The target is an amidohydrolase-related domain-containing protein from Bacteroidota.

Target sequence: MEGLHYKSLKTIRVDIEQDIISNIAEIKSSKNNYWIAPGLVDLQVNGFRGKDFNQEDTNIEDVELITKYLWETGVTTYFPTLITNSDANIRHSIKNIVHAFKEKSIKETIGGIHLEGPFLSKENGPRGAHPLEFIQAPNWDLFCKWQEIAEGKIKMITLSPEWLASTAFISKCVDRGVVVAIGHTAASPAQIQEAVAAGASISTHLGNATHAMLPRHSNYIWEQLASEGLWSTIIADGFHLPDSLLKVLLKVKPEMTVLVSDATKFAGMKPGRYHSHIGGDIELDQQGRLFMKDSPDFLAGSAKSLLDCIENLSNRQITSLAKAIDMASIKALEAIKARPSFGLEIGKKADLMVFEQVEGKINIVQTIKAGKIVYSRT

Starting minibinder sequence: MTDEDEATIAELERRIKSGDSRNAYFDLTAAMDRAEASGDEELLRRLDKLKLRYFPGQGQFFIR

Computed backbone of the complex, before any changes:
């Protein structure tokens, strides 16, 4: 395949043998206006285009459809995200995702399960949209039961370190190769420091799921920003974080920031009014903002793809296109210590996106997973 | 759960639907804090259901 290298801007030819990038050569010119970049990696996906991993009626076909929809956006690896829910519903969702690992066409795109909860803060603000009745202290026996059902596929957990049991739980997760992220937390600075010392390594969507009011100088936002041991994930959809916070975070953590979509089922849907499962009217506007009709000043979640987040950062000149792509690909793999690591390099797995850029919009031409074309626009 | 609690829930919902959702959000979360402090689990559950219905995001005001 031929195109511009996304980072060097040189015209290249990429040769693939089986599932490996076998050669990358600079060439004089190409007959196309395509770009070649690493395939995108999304650590946090709740749903896409009308499908949701966390609904009681979720099934294996929903997992397959979400995977196919994500390929259309250049994603080659993602983490189905399960949020705070009943034990029965979490087990049901795990079984559906584990079944998808038996389907050859999609199994390599699913990097593992991201469990976001139920070991979160009960406090309003940090708890976000997580149902209070299922929030609980870290419970190792319960987690082990879920991991047994998951056949070891729970690879990442987001939790709050504010619980007495948190430090021991974190250490046990890390010892077993589970990445621990801090999120949805009311933890003190000391509790965050203890979590990092125990092996927590990521802040989940830093700057979101917070109290509306915080102590000026001693709070969990400052502590996570200051921590050299924490990667930060962010939702860069243009709605969840102001530009000033995005700029500060990228100045403080220029090499340890990762984009996530945190996509709801409304991501990739057309603007319009929809009925919420929990009642009331939800609106997706022309800008891709999601809100309840009766609460128009508040976000109702993310309705943008990871690719949309890259476009937002690049078009607003918060980052270069190459840096935005890295934060949504190779940096995500580094943050979770993925093995093997992927990238646009000789000898790496051929997880690639081919795209063109028209007036600030990125149009995916092909998505390649493990050397196979999984999406082609034509 | 008392008749006064039912009236509080109904008034919060009425205010939300009438366009006072921003102030109602803060009054709702304050009522939840009081219910938690008093151990009124049924009231807390009812208030949380209302919160999830009208404020399913993170309580984040959207950015222009």
């Amino acid at each position: 395949m031929e195109g511009l290298h996304y980072k060097s801007l040189k015209t290249i030819r990429v040769d693939i043998e089986q599932d490996i990038i076998s050669n990358i050569a600079e060439i004089k010119s190409s007959k196309n206006n395509y770009w070649i970049a690493p395939g995108l990696v999304d650590l946090q996906v709740n749903g896409f285009r009308g499908k949701d991993f966390n609904q009681e009626d979720t099934n294996i076909e929903d997992v397959e459809l979400i995977t196919k929809y994500l390929w259309e956006t250049g994603v080659t690896t993602y983490f189905p995200t399960l949020i705070t829910n009943s034990d029965a519903n979490i087990r049901h969702s795990i079984k559906n995702i584990v079944h998808a690992f038996k389907e050859k066409s999609i199994k390599e795109t699913i990097g593992g399960i991201h469990l976001e909860g139920p070991f979160l803060s009960k406090e309003n603000g940090p708890r976000g949209a997580h149902p209070l009745e299922f929030i609980q202290a870290p419970n190792w026996d319960l987690f082990c039961k879920w991991q047994e059902i998951a056949e070891g596929k729970i690879k990442m957990i987001t939790l709050s370190p504010e619980w007495l049991a948190s430090t021991a739980f974190i250490s046990k997760c890390v010892d077993r190769g589970v990445v621990v992220a801090i999120g949805h937390t009311a933890a003190s600075p000391a509790q965050i420091q203890e979590a990092v010392a125990a092996g927590a390594s990521i802040s989940t969507h830093l700057g979101n799921a917070t109290h509306a009011m915080l102590p000026r100088h001693s709070n969990y936002i400052w502590e996570q920003l200051a921590s050299e041991g924490l990667w930060s994930t962010i939702i860069a959809d243009g709605f969840h974080l102001p530009d000033s916070l995005l700029k500060v975070l990228l100045k403080v953590k220029p090499e340890m920031t990762v984009l996530v979509s945190d996509a709801t089922k409304f991501a990739g849907m057309k603007p319009g009014r929809y009925h919420s499962h929990i009642g009331g009217d939800i609106e997706l506007d022309q800008q891709g903002r999601l809100f309840m009709k009766d609460s128009p000043d508040f976000l109702a979640g993310s309705a943008k793809s990871l690719l949309d987040c890259i476009e937002n950062l690049s078009n607003r000149q918060i980052t270069s296109l190459a840096k935005a792509i890295d934060m949504a690909s190779i940096k995500a793999l580094e943050a979770i210590k993925a093995r093997p690591s992927f990238g646009l390099e000789i000898g790496k797995k051929a997880d690639l996106m081919v795209f063109e850029q028209v007036e600030g919009k990125i149009n995916i031409v092909q998505t390649i997973k493990a050397g196979k074309i999984v999406y082609s626009r034509t | 759960m008392t008749d006064e609690d039912e009236a509080t829930i109904a008034e919060l919902e009425r205010r939300i639907k009438s366009g006072d959702s921003r102030n109602a959000y803060f009054d709702l979360t304050a009522a939840m804090d009081r219910a938690e402090a008093s151990g009124d689990e049924e009231l807390l559950r009812r208030l949380d259901k209302l919160k999830l219905r009208y404020f399913p995001g993170q309580g984040q005001f959207f950015i222009r």

All structures and changes in binding described here are computed predictions, unconfirmed by measurement.

Round 1 changes the binder's T to Q at position 29, Q to G at 58 and I to V at 63. T29 rests on target N124, Q58 hydrogen-bonds to the backbone of target A209, and I63 lies against target L241 and P242. Predicted binding improves greatly, and this variant becomes the parent. Q29 and G58 only graze the target, but V63 pairs backbones with target F239 and contacts the whole stretch through P242. Binder F62 also gains target F291 and F298. Smaller side chains may let the binder's tail settle closer, though no substitution can be credited alone.

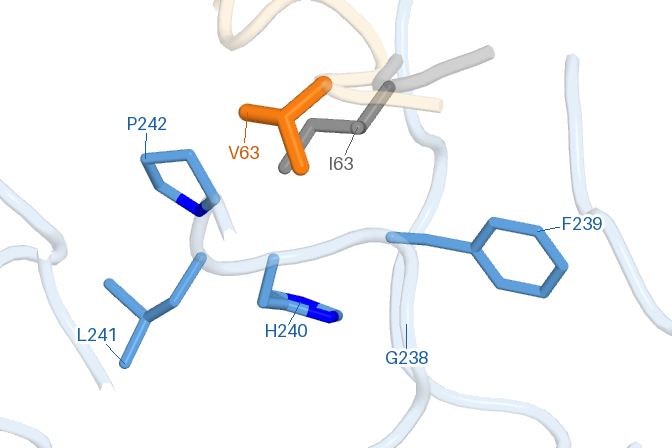
I to V at position 63, with the old side chain gray, the new one orange and target G238 through P242 blue. Dashes in these pictures mark polar contacts in a single prediction; the text follows the consensus of the predictions, so the two can differ.

Round 2 changes L to E at position 44 and K to R at 51, both in the third helix. L44 touches target L132, while K51 hydrogen-bonds to target N124 and G128, near positively charged R127. The variant is predicted to be affinity-enhancing and becomes the parent. E44 keeps the leucine's contact, and R51 bonds to the backbones of target G128 and H130. Arginine's several donors may suit this loop despite the nearby like charge.

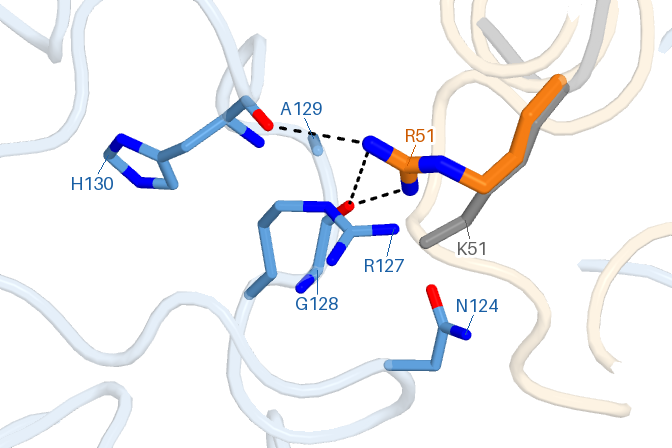
K to R at position 51, beside target N124, R127, G128 and H130.

Round 3 changes Q to M at position 60 and R to D at 64, in the tail. Q60 hydrogen-bonds to target N208, H240 and L299, and R64 to the backbone of target G238. The computed verdict is strongly detrimental. M60 keeps only the backbone bond to target L299 among its hydrogen bonds, and D64 merely brushes target R316. Losing polar anchors probably outweighs any relief of charge repulsion.

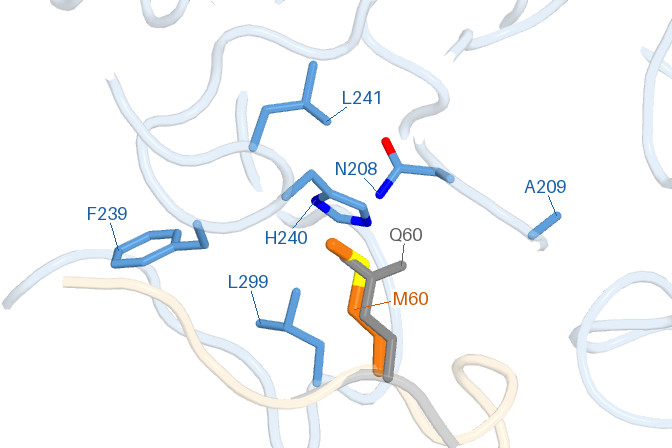
Q to M at position 60, beside target N208, H240 and L299.

Round 4 changes Q to T at position 29, E to L at 44 and G to V at 59. Q29 contacts target N124, E44 contacts target L132, and G59 grazes target F298. With these substitutions, the binder is expected to hold the target much less firmly. Both restored residues keep those partners and V59 meets target A212, but binder F62 loses target F291, F298 and L299. A branched residue at 59 may distort the tail.

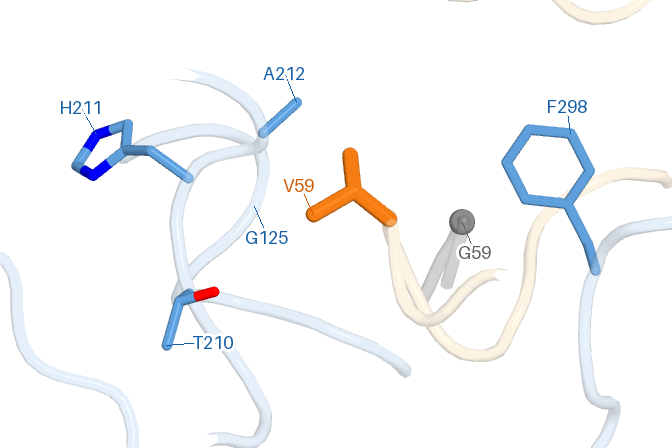
G to V at position 59, near target A212 and F298.

Round 5 changes R to W at position 51, where arginine bonds to the backbones of target G128 and H130. The prediction is a severely impaired binder. W51 keeps only the first bond, and binder R64 loses its bond to target G238. A rigid ring with a single donor seems a poor replacement for arginine's flexible reach.

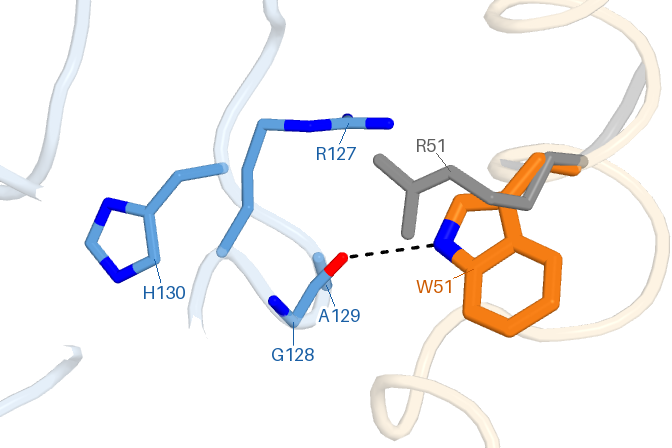
R to W at position 51, beside target R127 through H130.

Round 6 changes R to Y at position 22, R to H at 45 and D to W at 48. On the binder's helices, R22 and D48 form salt bridges with target D297 and R127 respectively, and R45 skims target E133. The verdict is greatly reduced predicted binding. No reliable bound arrangement emerges, so the new contacts are unknown, but removing both bridges is a plausible cause.

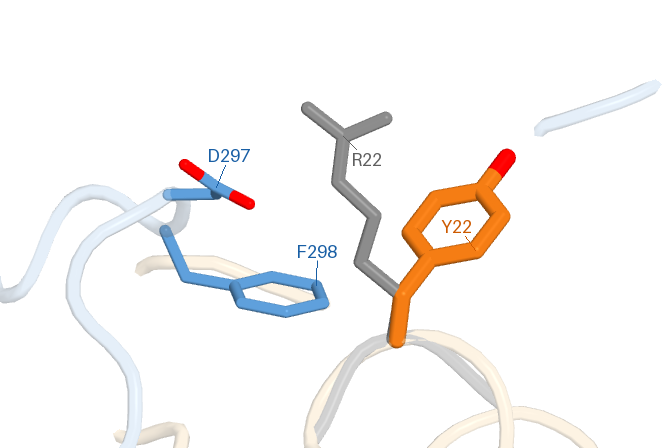
R to Y at position 22, laid onto the parent's pose beside target D297 and F298.

Round 7 changes F to Y at position 55, G to I at 59 and F to R at 61. Both phenylalanines lie against target F298, which G59 grazes; F55 also touches target S295, and F61 target D297. Modelled binding is greatly weakened relative to the parent. Y55 keeps its partners and I59 meets target F298, but R61 finds no lasting contact, and binder Q60 loses its backbone pairing with target L299. The tail may need the ring at 61, the glycine at 59, or both.

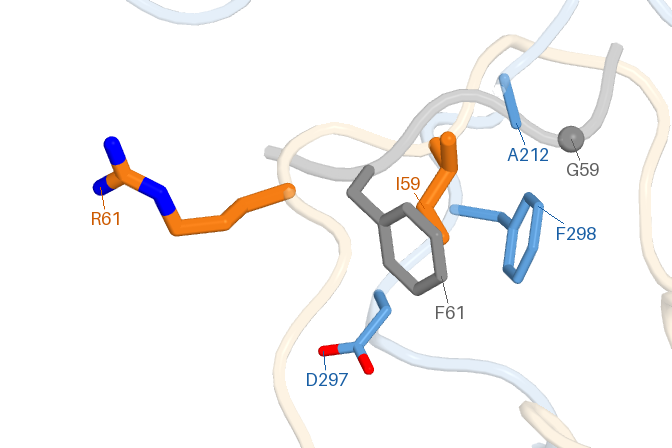
F to R at position 61 and G to I at 59, near target A212, D297 and F298, with the parent laid onto the new pose.

Round 8 changes only G to N at position 59, where glycine scarcely reaches target F298. The variant is predicted to be affinity-lowering. N59 gains a hydrogen bond to the backbone of target T210, but binder F62 leaves target F291 and F298. Glycine's conformational freedom is probably worth more than the added bond.

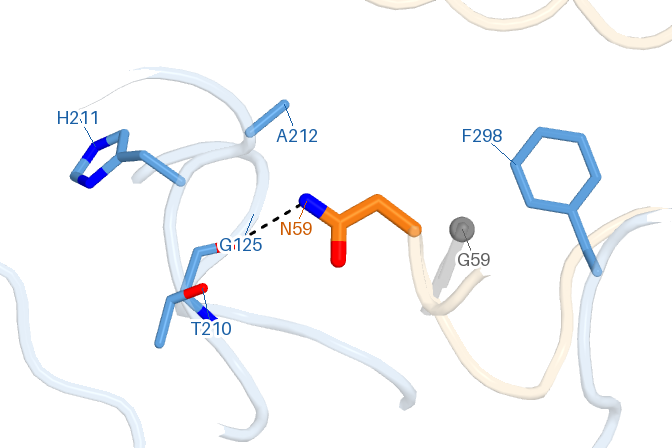
G to N at position 59, near target T210 and F298.

Round 9 changes L to K at position 52 and G to Q at 58. L52 sits on target A129 and P131, and G58 lightly touches target G128 and A129. The pair is computed to be strongly detrimental. The variant cannot be placed on the target with confidence. A charge on this nonpolar patch, or crowding at 58, could be responsible.

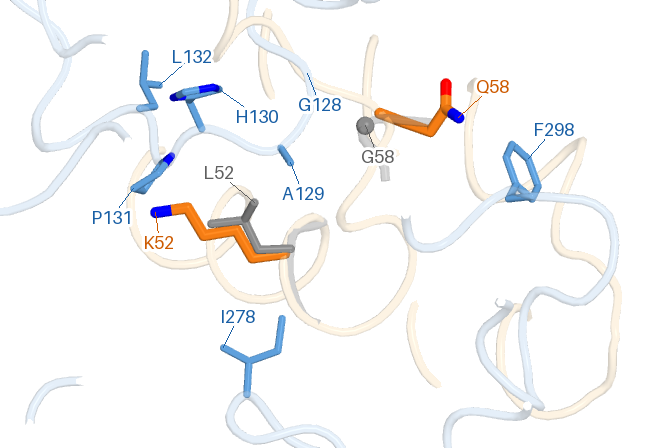
L to K at position 52 and G to Q at 58, laid onto the parent's pose near target G128, A129 and P131.

Round 10 changes G to Y at position 58, again beside target G128 and A129. The modelled binder holds the target far less firmly. Y58 hydrogen-bonds to target H205 and contacts N208, A209 and H240. Although the tail gains other bonds too, binder Q60 and D33 lose theirs to target N208 and N124 respectively. Accommodating the ring apparently costs more than its contacts return.

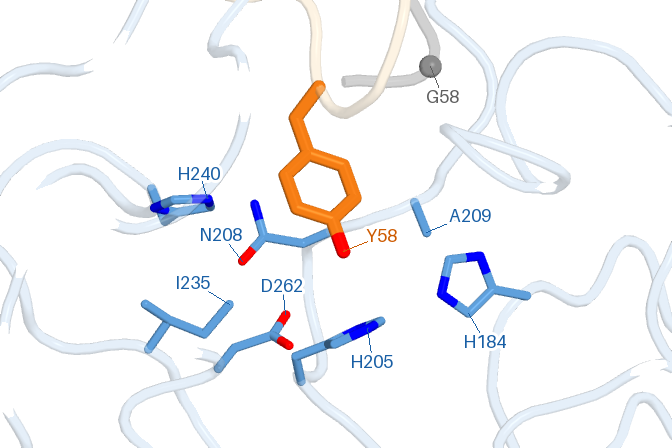
G to Y at position 58, among target H205, N208, A209 and H240, with the parent laid onto the new pose.

Round 11 changes Y to F at position 25, R to Y at 53 and F to D at 61. Y25 rests on target F298, R53 brushes target I278, G279 and M292, and F61 covers target D297 and F298. The result is predicted to be a badly impaired binder. F25 keeps its contact and Y53 meets target G279 and G280, but D61 makes only glancing contacts, and binder Q60 loses target N208 and L299. Aspartate probably fits poorly against an aromatic ring and another acid.

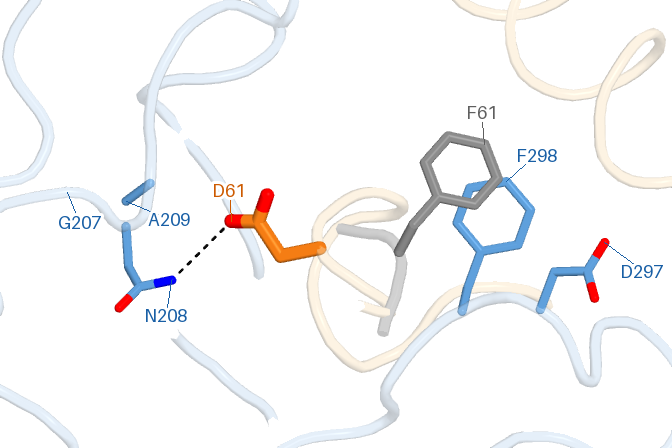
F to D at position 61, near target N208, D297 and F298.

Round 12 changes R to Q at position 51, Q to E at 60 and V to I at 63. R51 bonds to target G128 and H130, Q60 to target N208, H240 and L299, and V63 to target F239. The computed verdict is reduced binding. E60 remains well connected, but Q51 loses arginine's bonds and I63 loses the backbone pairing. Binder F62 also leaves target F291 and F298, a reversal of round 1 that suggests valine helps seat its neighbor.

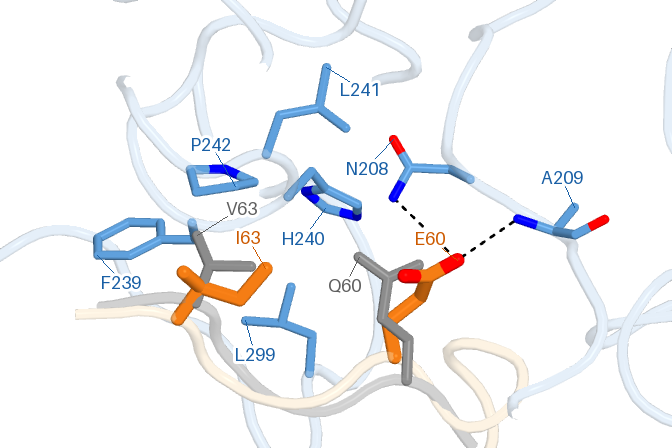
Q to E at position 60 and V to I at 63, beside target N208, F239 through P242, and L299.

Round 13 changes R to I at position 45, where arginine only skims target E133. Predicted binding improves relative to the parent, and the substitution is kept. I45 lies against target E133, which now forms a salt bridge with binder K49. The compact side chain may help position the glutamate for that lysine.

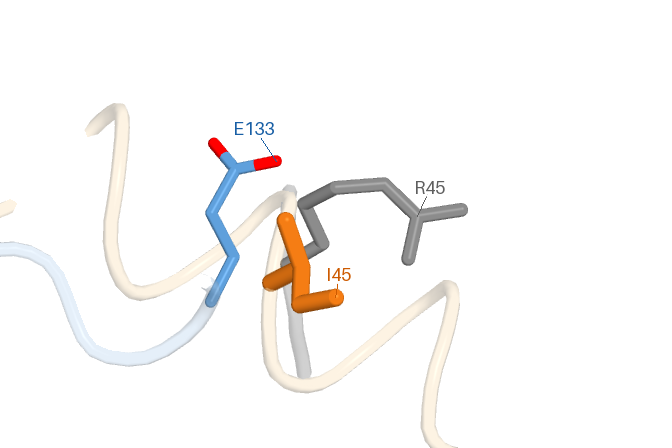
R to I at position 45, beside target E133.

Round 14 changes I to K at position 16, K to T at 17 and P to I at 56. In the first helix, I16 contacts target D294 and K17 grazes it, while P56 in the tail sits on target M292 and A300. The variant is predicted to be sharply affinity-lowering. K16 gains a salt bridge to target D294, and I56 reaches target T264, F266 and I282. However, the binder shifts, and its Y54 loses a backbone hydrogen bond to target S295. Proline may be needed to shape the start of the tail.

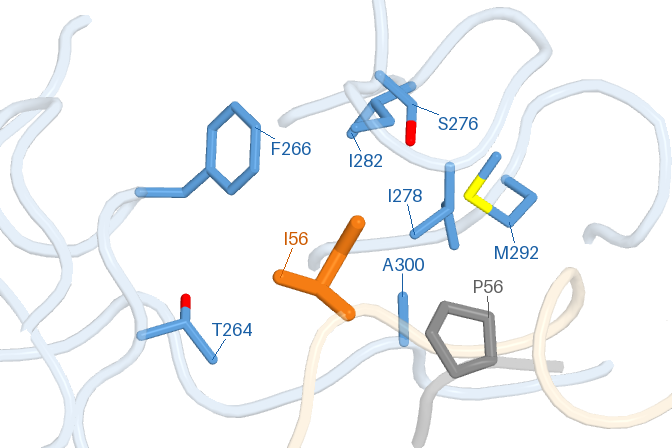
P to I at position 56, among target T264, F266, I282, M292 and A300, with the parent laid onto the new pose.

Round 15 changes L to V at position 52 and V to M at 63. L52 contacts target A129 and P131, and V63 lies along target F239 through P242. The modelled effect is detrimental. V52 hardly reaches target A129, and M63 has no stable contact. One side chain is probably too short for its site and the other too long.

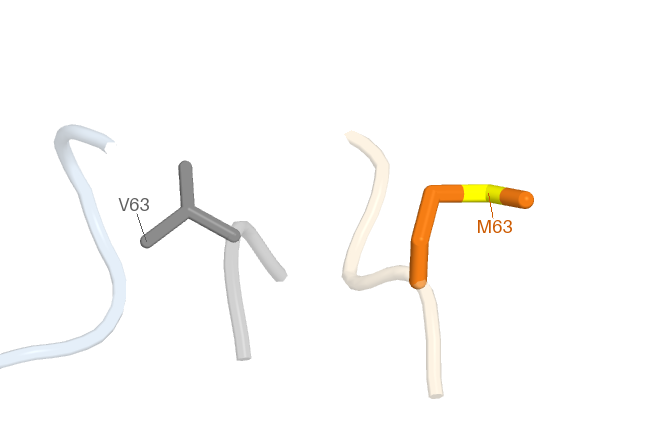
V to M at position 63, with the parent laid onto the new pose and no target residue close enough to draw.

The best design is the round 13 variant, which carries Q29, E44, I45, R51, G58 and V63. Its interface is confidently modelled, and it is predicted to bind far better than the start.

Final sequence: MTDEDEATIAELERRIKSGDSRNAYFDLQAAMDRAEASGDEELEIRLDKLRLRYFPGGGQFFVR

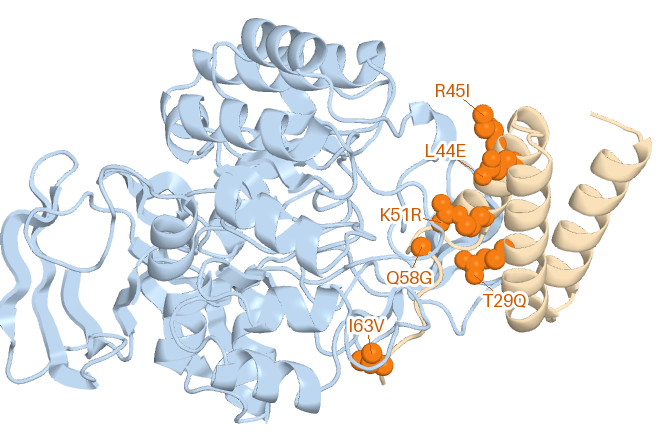
The final complex, with the target pale blue, the binder pale orange and the side chains that differ from the start as orange spheres.

The predictions favor a binder whose tail fits closely along the target's loops. That means glycine at 58 and 59, and probably proline at 56, a hydrogen-bonding glutamine at 60, aromatic rings at 61 and 62 around target F298, a compact valine at 63 and arginine at 64. On the helices, they favor arginine at 51 facing the target backbone and isoleucine at 45 beside target E133. Leucine at 52 and the salt-bridging R22 and D48 also appear worth keeping, although they were changed only in combination. The predictions argue against bulk at the tail's glycines, tryptophan at 51, charge at 52 or 61, and new contacts bought by displacing those already in place.